# Tuning an antibody against a DUF6883 domain

The target is a DUF6883 domain-containing protein from an unclassified Synechococcales cyanobacterium, and the sequence may cover just one domain.

Target: MYLQNAIIEPRKLGGYLLDLDHPQGMGKCIYLMRAGFRPEEPEVLEQAILRLVASVEAVYDGEDSGRFFYSVTGPIYGPLNVVGAKTIWEMNNDEPRLYDFRFVTLKPRQRWK

The binder is an antibody Fv with a heavy chain (HC) and a light chain (LC).

Starting design: VH: QVQLQESGPGLVAPSQSLSITCTVSGFPLKNFPVNWVRQPPGKGLEWLGMIDYDDTELYNSALKSRLSISKDNSKSQVFLKMNSLHTDDTARYYCARMKDEAFDYWGQGTTLTVSS VL: DIVLTQSPASLSASVGETVTITCRASGNVRDKLAWYQQKQGKSPQLLVYYATNLADGVPSRFSGSGSGTQYSLKINSLQPEDFGSYYCQHSQSLPYTFGGGTKLEIK

Backbone model:
């Protein structure tokens, strides 16, 4: 299944994935900067993650209190290089007509094949 | 339903070691950090450390030399070990899931008494 | 270490009143500030995360506000079940720290 209505909260980009001062995010930031992503341009990373979600089918990745999790694994194309990642998404069915999938975290995958 | 539950020895002598197990259910442990927090009787909360989804361990530097956190994703368990116990380590010990920069689910806690 | 100073340390109020608890940080925590309620003998429960977002299932009479080094938790129309202790906590940098707590008592 391809994820529909994938949403990345802005704080997940600038306040986590691209934040060198974030205790859990610093390693991810360093990893993503190797692909050319920069803290001052979080929209570039957002579009690269959404491109992955549009191109690779999601895999079921567990349940939390009736909320379902999905993963999408593959290449993240940056301005300077490509890096592999597994992205984790939470299905939210609060929207009456559509399911939303909210970004949870990104796990570096140096080899994703 | 998300649940975390701590289990530990209850009473331990000074200079001995503590081992507490946090058993989780209702969420994939591999995708969420789990933190350890303690609360001495009648006092506030102190963060001890965490283990991230990629097994990265982060510790409160004041306690780092005595602490070890590990996990087993297949058993849905997180482990806290603390060496060289003092009476000041008497507290209720919690494990908590981290989501969105906060601790959204806590266990009920387990009481450790360090008494000579 | 970033120190969180809560005030007041204790507070008495009547059902139906509005109360505000403040949390001052010794350094900028960039909205990475959470609020917890702890009832006697129970574990903490998340009320607010990222300074202003209500956790799932938390009544709308609770609200968080603030930025930088100054944050507040507001409880409108206090209910009997709201008494207990309240803690702020930051996740900006290590170690994560908690405020000293505010004990809310019902008159």
């Amino acid at each position: 299944m391809y994820l529909q209505n994938a949403i990345i909260e802005p704080r997940k980009l600038g306040g986590y994935l691209l934040d060198l001062d974030h205790p859990q995010g610093m390693g991810k930031c360093i990893y993503l900067m190797r692909a050319g992503f920069r803290p001052e341009e979080p929209e570039v990373l957002e579009q690269a993650i959404l491109r992955l979600v549009a191109s690779v089918e999601a895999v079921y990745d567990g349940e939390d209190s009736g909320r379902f999790f999905y993963s999408v694994t593959g290449p993240i194309y940056g301005p300077l290089n490509v890096v592999g990642a597994k992205t984790i998404w939470e299905m939210n069915n609060d929207e009456p007509r559509l399911y939303d999938f909210r970004f949870v975290t990104l796990k570096p995958r140096q080899r994703w094949k | 339903q998300v649940q975390l539950q701590e289990s530990g020895p209850g009473l331990v002598a000074p200079s001995q070691s503590l081992s507490i197990t946090c058993t989780v259910s209702g969420f994939p442990l591999k995708n969420f950090p789990v933190n350890w927090v303690r609360q001495p009787p009648g006092k506030g909360l102190e963060w001890l450390g965490m283990i991230d989804y990629d097994d990265t361990e982060l510790y409160n530097s004041a306690l780092k030399s005595r602490l070890s956190i590990s996990k087993d994703n297949s058993k849905s368990q997180v482990f806290l070990k603390m060496n060289s116990l003092h009476t000041d380590d008497t507290a209720r010990y919690y494990c908590a899931r981290m989501k969105d920069e906060a601790f959204d689910y806590w266990g009920q806690g387990t009481t450790l008494t360090v008494s000579s | 270490d970033i120190v969180l100073t809560q005030s007041p340390a204790s507070l008495s109020a009547s059902v139906g009143e509005t109360v505000t608890i403040t949390c001052r940080a010794s350094g900028n925590v960039r909205d990475k500030l959470a609020w917890y309620q702890q009832k006697q003998g129970k574990s903490p429960q998340l009320l607010v995360y990222y300074a202003t977002n209500l956790a799932d299932g938390v009544p709308s009479r609770f609200s968080g506000s603030g930025s930088g080094t100054q944050y507040s938790l507001k409880i409108n129309s206090l209910q009997p079940e709201d008494f207990g202790s309240y803690y702020c906590q930051h996740s900006q940098s290590l170690p994560y720290t908690f405020g000293g707590g505010t004990k809310l008592e019902i008159k």

The site spans helical residues such as Arg11 and Lys28, a loop running from Asp19 to Gln24, and strands carrying Phe69, Ile88 and Lys107. Numbering is sequential along each chain, rather than by an antibody scheme. Binder residues are marked HC or LC, and unmarked residues are the target's.

All structures and binding effects here are computed predictions, not measurements. Each trial modifies the current lead and is compared with it.

## HC Tyr53 to Asp, HC Tyr105 to Asn

Problem: Would these substitutions strengthen the starting design's grip?

Solution: Yes, predicted binding is much stronger, and this becomes the current lead. HC Tyr53, in CDR-H2, lay against Lys28 and Lys107, hydrogen bonding to Lys28 and the Leu106 backbone. Asp instead forms a salt bridge with Lys28 and a hydrogen bond to Thr105, and a negative charge plausibly suits this lysine-rich patch. LC Tyr96 also gains contact with Pro23 and Gln24. HC position 105, in CDR-H3, has no lasting contact either way, though an indirect contribution remains possible.

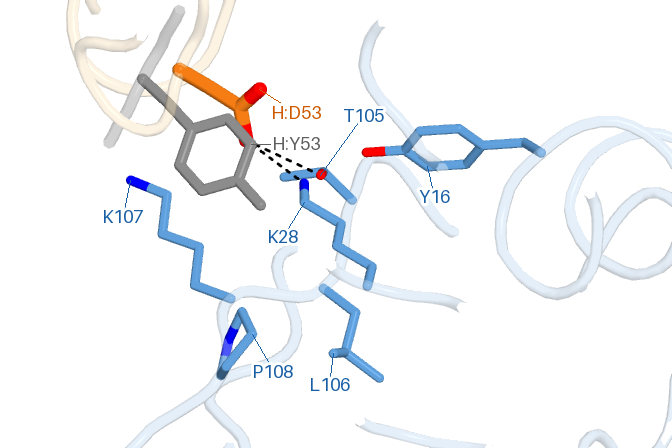
HC Tyr53 to Asp near Lys28, Thr105 and Lys107, with the old side chain gray, the new one orange and target residues blue. Each close-up shows one of several predicted models, with close polar atoms joined by dashes; the text counts only contacts that most of the models share.

## HC Met98 to Val, LC Tyr96 to Pro

Problem: Would this pair be worth keeping?

Solution: No, predicted binding declines sharply. HC Met98, in CDR-H3, only grazed Gln24, while LC Tyr96, in CDR-L3, rested on Pro23 and hydrogen bonded to Gln24. Proline lacks the aromatic ring and hydroxyl and may distort the loop, but the variant has no reliable binding pose to inspect.

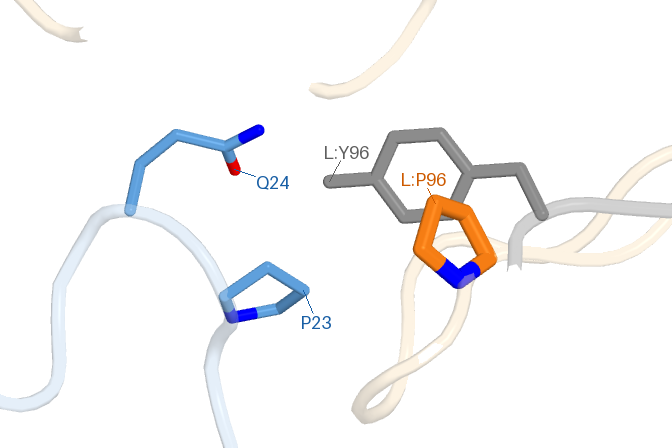
LC Tyr96 to Pro beside Pro23 and Gln24.

## HC Lys30 to Glu, HC Asp53 to Leu

Problem: Are these substitutions harmful or helpful?

Solution: Harmful, the prediction suggests. HC Leu53 touches Lys107 but cannot keep the bonds to Lys28 and Thr105. In CDR-H1, HC Glu30 retains a backbone hydrogen bond to Lys107, giving up both a salt bridge with Asp61 and an unfavorable approach to Lys86. Either substitution could be responsible.

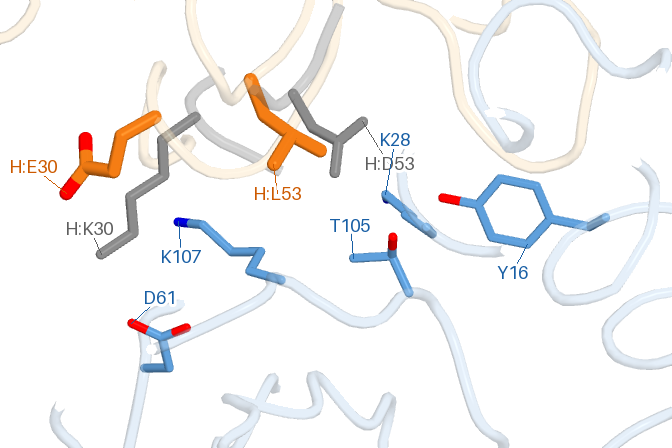
HC Asp53 to Leu and HC Lys30 to Glu, with Lys28, Asp61, Thr105 and Lys107.

## HC Phe27 to Ala, HC Asp53 to Tyr

Problem: What happens to affinity when these are introduced?

Solution: Predicted affinity falls steeply, and no dependable pose emerges. Tyrosine removes the charge that paired with Lys28, while alanine removes a CDR-H1 ring that lay against Asp64. The starting design docked with HC Tyr53, so losing HC Phe27, which may support its loop, probably adds to the damage.

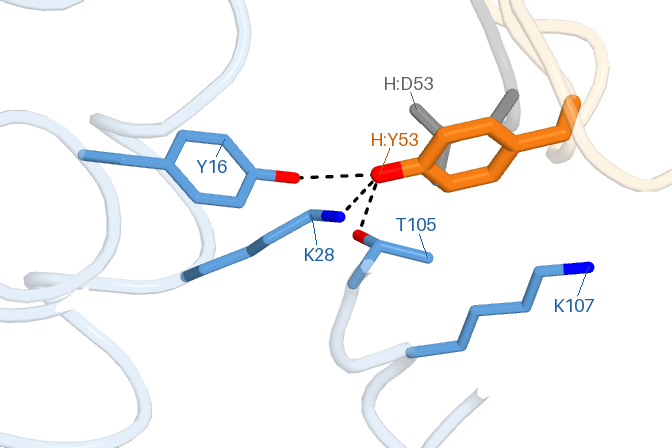
HC Asp53 to Tyr near Lys28, Thr105 and Lys107.

## HC Lys30 to Glu, HC Asn31 to Phe

Problem: Is binding preserved, improved or reduced?

Solution: Improved in the prediction, so both join the current lead. HC Asn31 touched Ile88 and hydrogen bonded to Lys107. Phe spreads across Asp61, Phe69 and Ile88, a partly hydrophobic surface that should suit a ring. HC Glu30 again sheds the Asp61 salt bridge and the proximity to Lys86.

Elsewhere, HC Asp53 and HC Asp54 gain bonds to Lys107, while HC Phe27 and HC Arg97 lose contact with Asp64. Since HC Glu30 appears in both a loss and a gain, the earlier setback more likely came from HC Leu53.

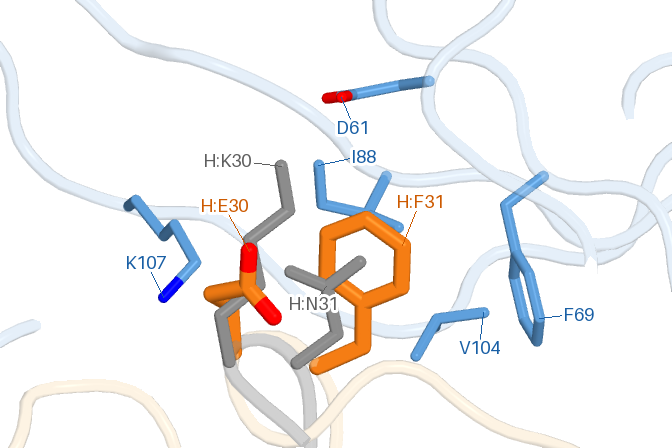
HC Asn31 to Phe and HC Lys30 to Glu, with Asp61, Phe69, Ile88 and Lys107.

## HC Glu101 to Asp, LC Lys32 to Arg

Problem: Would this variant bind any differently from the current lead?

Solution: Yes, more strongly by prediction, and it takes over as the current lead. HC Asp101, in CDR-H3, touches and hydrogen bonds to His22, just as Glu did. LC Arg32, in CDR-L1, keeps lysine's bonds to Asp19 and the Gly15 backbone. A shorter acid or a broader cation may fit better, but the contacts do not explain the gain.

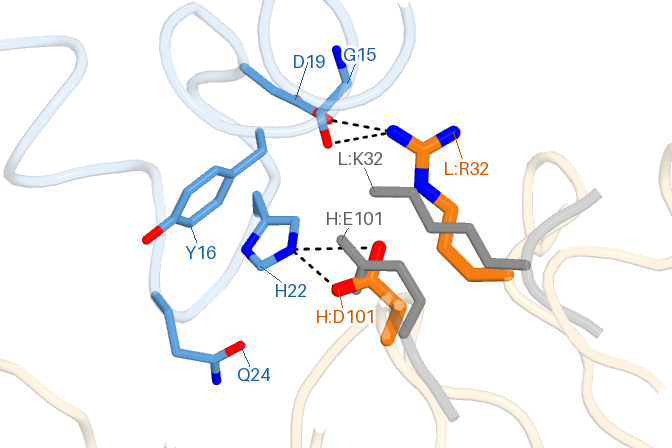
HC Glu101 to Asp and LC Lys32 to Arg, with Gly15, Asp19 and His22.

## HC Asp100 to Glu, HC Asp101 to Gln

Problem: Would these CDR-H3 substitutions tighten the grip?

Solution: No, the modelled grip is much weaker. HC Glu100 switches its salt bridge from Lys12 to Arg11 and remains near the like-charged Glu9. HC Gln101 loses its charge but keeps both His22 interactions. With so little contact lost, a preference for short side chains here is only a guess.

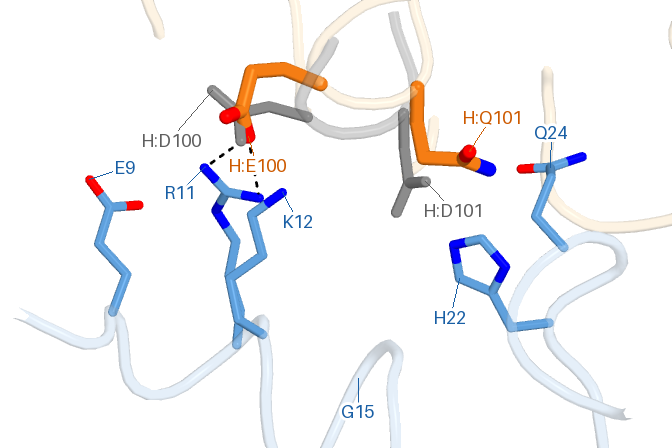
HC Asp100 to Glu and HC Asp101 to Gln, with Glu9, Arg11, Lys12 and His22.

## HC Phe31 to Asn, HC Asp101 to Glu

Problem: Would these two reversions be worth adopting?

Solution: No, computed binding drops heavily. HC Asn31 hydrogen bonds to Asp61 and Lys107 and still touches Ile88, but leaves Phe69. HC Pro28 also loses Phe69, and HC Phe32 loses Val104. HC Glu101 keeps the His22 contacts. Hydrogen bonds seem a poor trade for hydrophobic packing here, although neither reversion is tested alone.

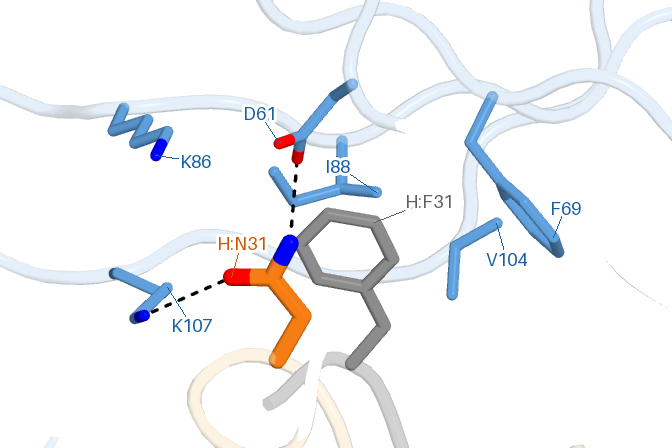
HC Phe31 to Asn near Asp61, Phe69, Ile88 and Lys107.

## HC Asp52 to Glu, HC Asp100 to Thr

Problem: Does this pair help or harm?

Solution: It appears very harmful to predicted binding. HC Thr100 escapes Glu9 but forfeits the Lys12 salt bridge, leaving it without a stable partner. HC Glu52 still touches Gln24, yet neighboring HC Asp53 loses Lys28 and Thr105, perhaps because the longer side chain shifts CDR-H2.

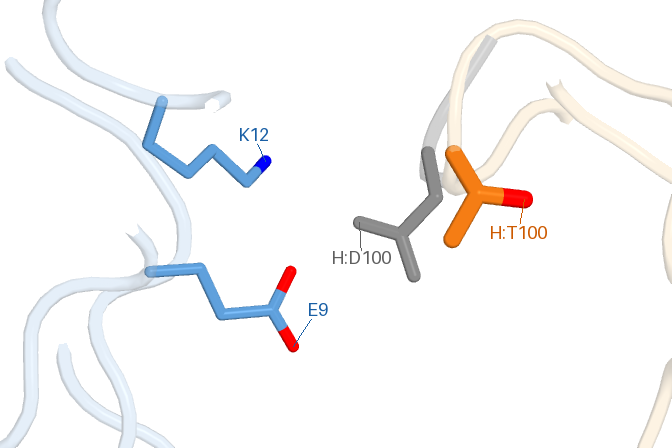
HC Asp100 to Thr near Glu9 and Lys12.

## HC Asp53 to Thr, LC Tyr50 to His

Problem: How does affinity respond to these substitutions?

Solution: Predicted affinity falls. HC Thr53 merely brushes Lys28 and Lys107, and HC Asp54 loses its salt bridges to both. In CDR-L2, LC His50 keeps tyrosine's packing against Arg11 and adds a hydrogen bond, but HC Asp100 loses Lys12. The missing charge pairs likely outweigh the new bond.

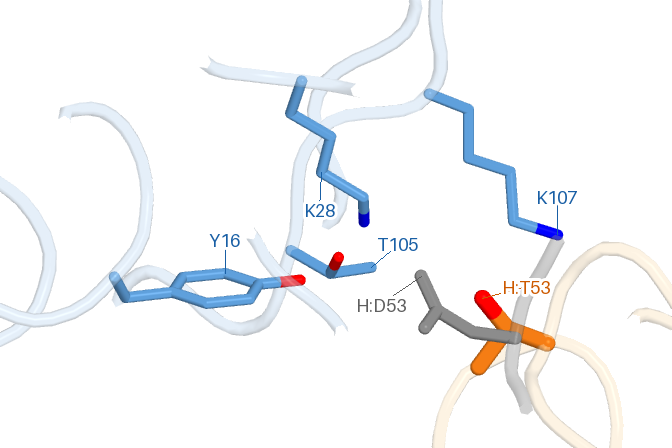
HC Asp53 to Thr near Lys28, Thr105 and Lys107.

## HC Asp53 to Phe, HC Leu58 to Ser

Problem: Does this CDR-H2 pair preserve, improve or reduce binding?

Solution: Predicted binding is greatly reduced. HC Phe53 leans on Lys28 but makes none of aspartate's polar bonds, and HC Asp54 again loses both lysines. HC Ser58 gives up only faint contact with Pro23 and Gln24, making HC Phe53 the likelier cause.

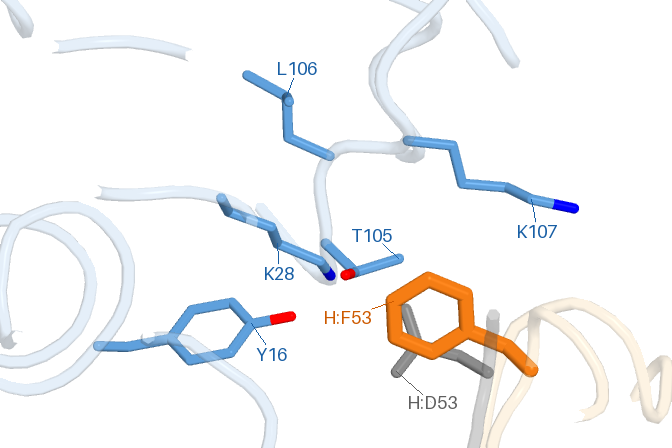
HC Asp53 to Phe near Lys28, Thr105 and Lys107.

## HC Gly26 to Val, HC Glu30 to Gly

Problem: Would these CDR-H1 substitutions make any difference to binding?

Solution: Essentially none is predicted, and the current lead stays. HC Val26 trades a backbone hydrogen bond to Asp64 for packing against it. HC Gly30 keeps the backbone bond to Lys107, which needs no side chain. HC Asp54 loses Lys107, perhaps offset by new contacts from HC Pro33 to Gln24 and HC Asp53 to Tyr16.

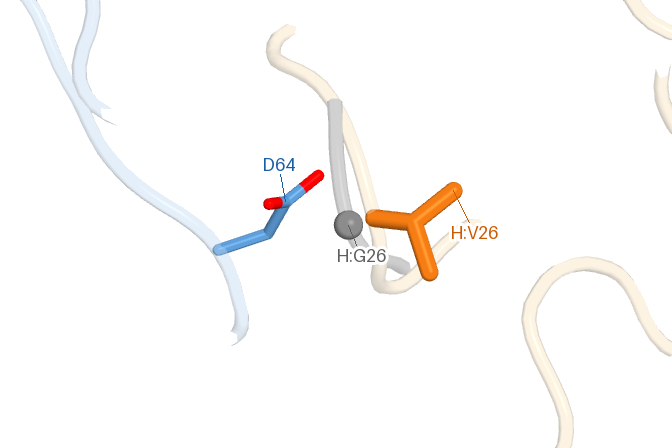
HC Gly26 to Val beside Asp64.

## HC Glu30 to Ala, HC Asp53 to Phe

Problem: Would this combination strengthen the hold on the target?

Solution: No, the predicted hold weakens greatly. HC Ala30 preserves the backbone bond to Lys107. HC Phe53 lies against Lys28, Thr105 and Lys107 without aspartate's bonds to them, and HC Asp54 loses both salt bridges. Packing apparently cannot replace charge pairing here.

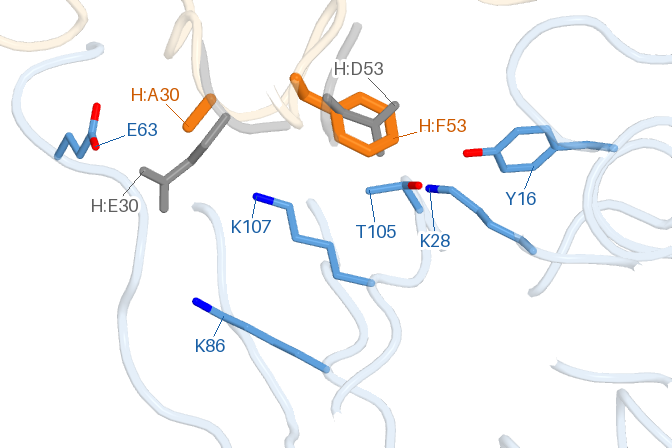
HC Asp53 to Phe and HC Glu30 to Ala, with Lys28, Thr105 and Lys107.

## LC Arg30 to Tyr, LC Tyr50 to Leu

Problem: Would these light chain substitutions be worth keeping?

Solution: No, expected binding declines sharply. LC Arg30, in CDR-L1, formed a salt bridge with Asp19, whereas Tyr finds no consistent partner. LC Leu50 still touches Arg11, but without an aromatic face to offer the cation. HC Asp101 also loses its packing against His22. Both substitutions may contribute.

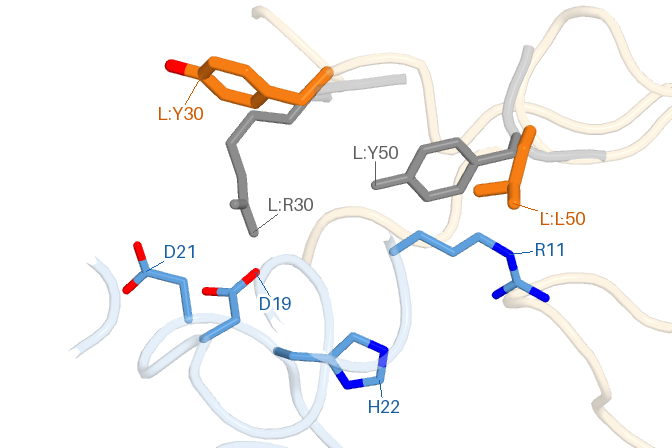
LC Arg30 to Tyr and LC Tyr50 to Leu, with Arg11, Asp19 and His22.

## HC Asp54 to Ser, HC Asp101 to Leu

Problem: Is replacing these two acids harmful or helpful?

Solution: Harmful, according to the prediction. HC Ser54 gives up salt bridges to Lys28 and Lys107 and only skims Lys28. HC Leu101 touches His22 but loses the hydrogen bond. New contacts from LC Ser91 to His22 and LC Tyr96 to Gln24 apparently do not compensate.

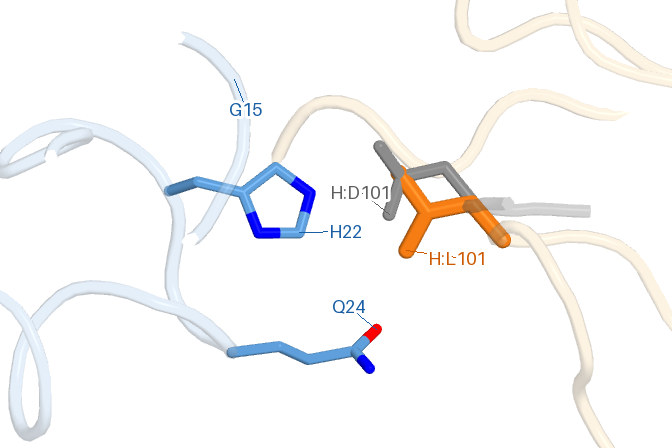
HC Asp101 to Leu near Gly15, His22 and Gln24.

## What this target wants

The best design comes from the sixth trial and is predicted to bind far better than the start, with a confidently modelled interface. It carries HC Lys30 to Glu, HC Asn31 to Phe, HC Tyr53 to Asp, HC Glu101 to Asp, HC Tyr105 to Asn and LC Lys32 to Arg.

Final design: VH: QVQLQESGPGLVAPSQSLSITCTVSGFPLEFFPVNWVRQPPGKGLEWLGMIDDDDTELYNSALKSRLSISKDNSKSQVFLKMNSLHTDDTARYYCARMKDDAFDNWGQGTTLTVSS VL: DIVLTQSPASLSASVGETVTITCRASGNVRDRLAWYQQKQGKSPQLLVYYATNLADGVPSRFSGSGSGTQYSLKINSLQPEDFGSYYCQHSQSLPYTFGGGTKLEIK

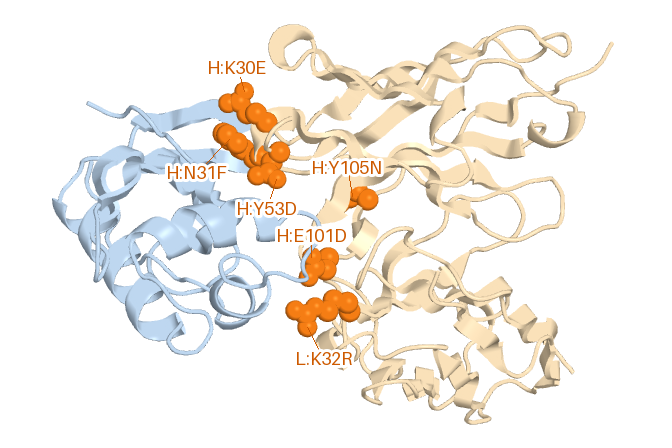
The final complex, with the target pale blue, the binder pale orange and side chains that differ from the start as orange spheres.

Because substitutions come in pairs, individual preferences are inferences. The predictions most consistently favor acids facing Lys28 and Lys107, supplied by HC Asp53 and HC Asp54. They also favor an aromatic ring at HC position 31 against Phe69 and Ile88, and short acids at HC positions 100 and 101 for Lys12 and His22. On the light chain, they favor arginines at positions 30 and 32 for Asp19, with tyrosines at 50 for Arg11 and at 96 for Pro23 and Gln24.

HC positions 26 and 30 look more forgiving. The predictions argue against uncharged replacements for HC Asp53, longer side chains at HC positions 52, 100 and 101, and removing the rings of HC Phe27 or LC Tyr96.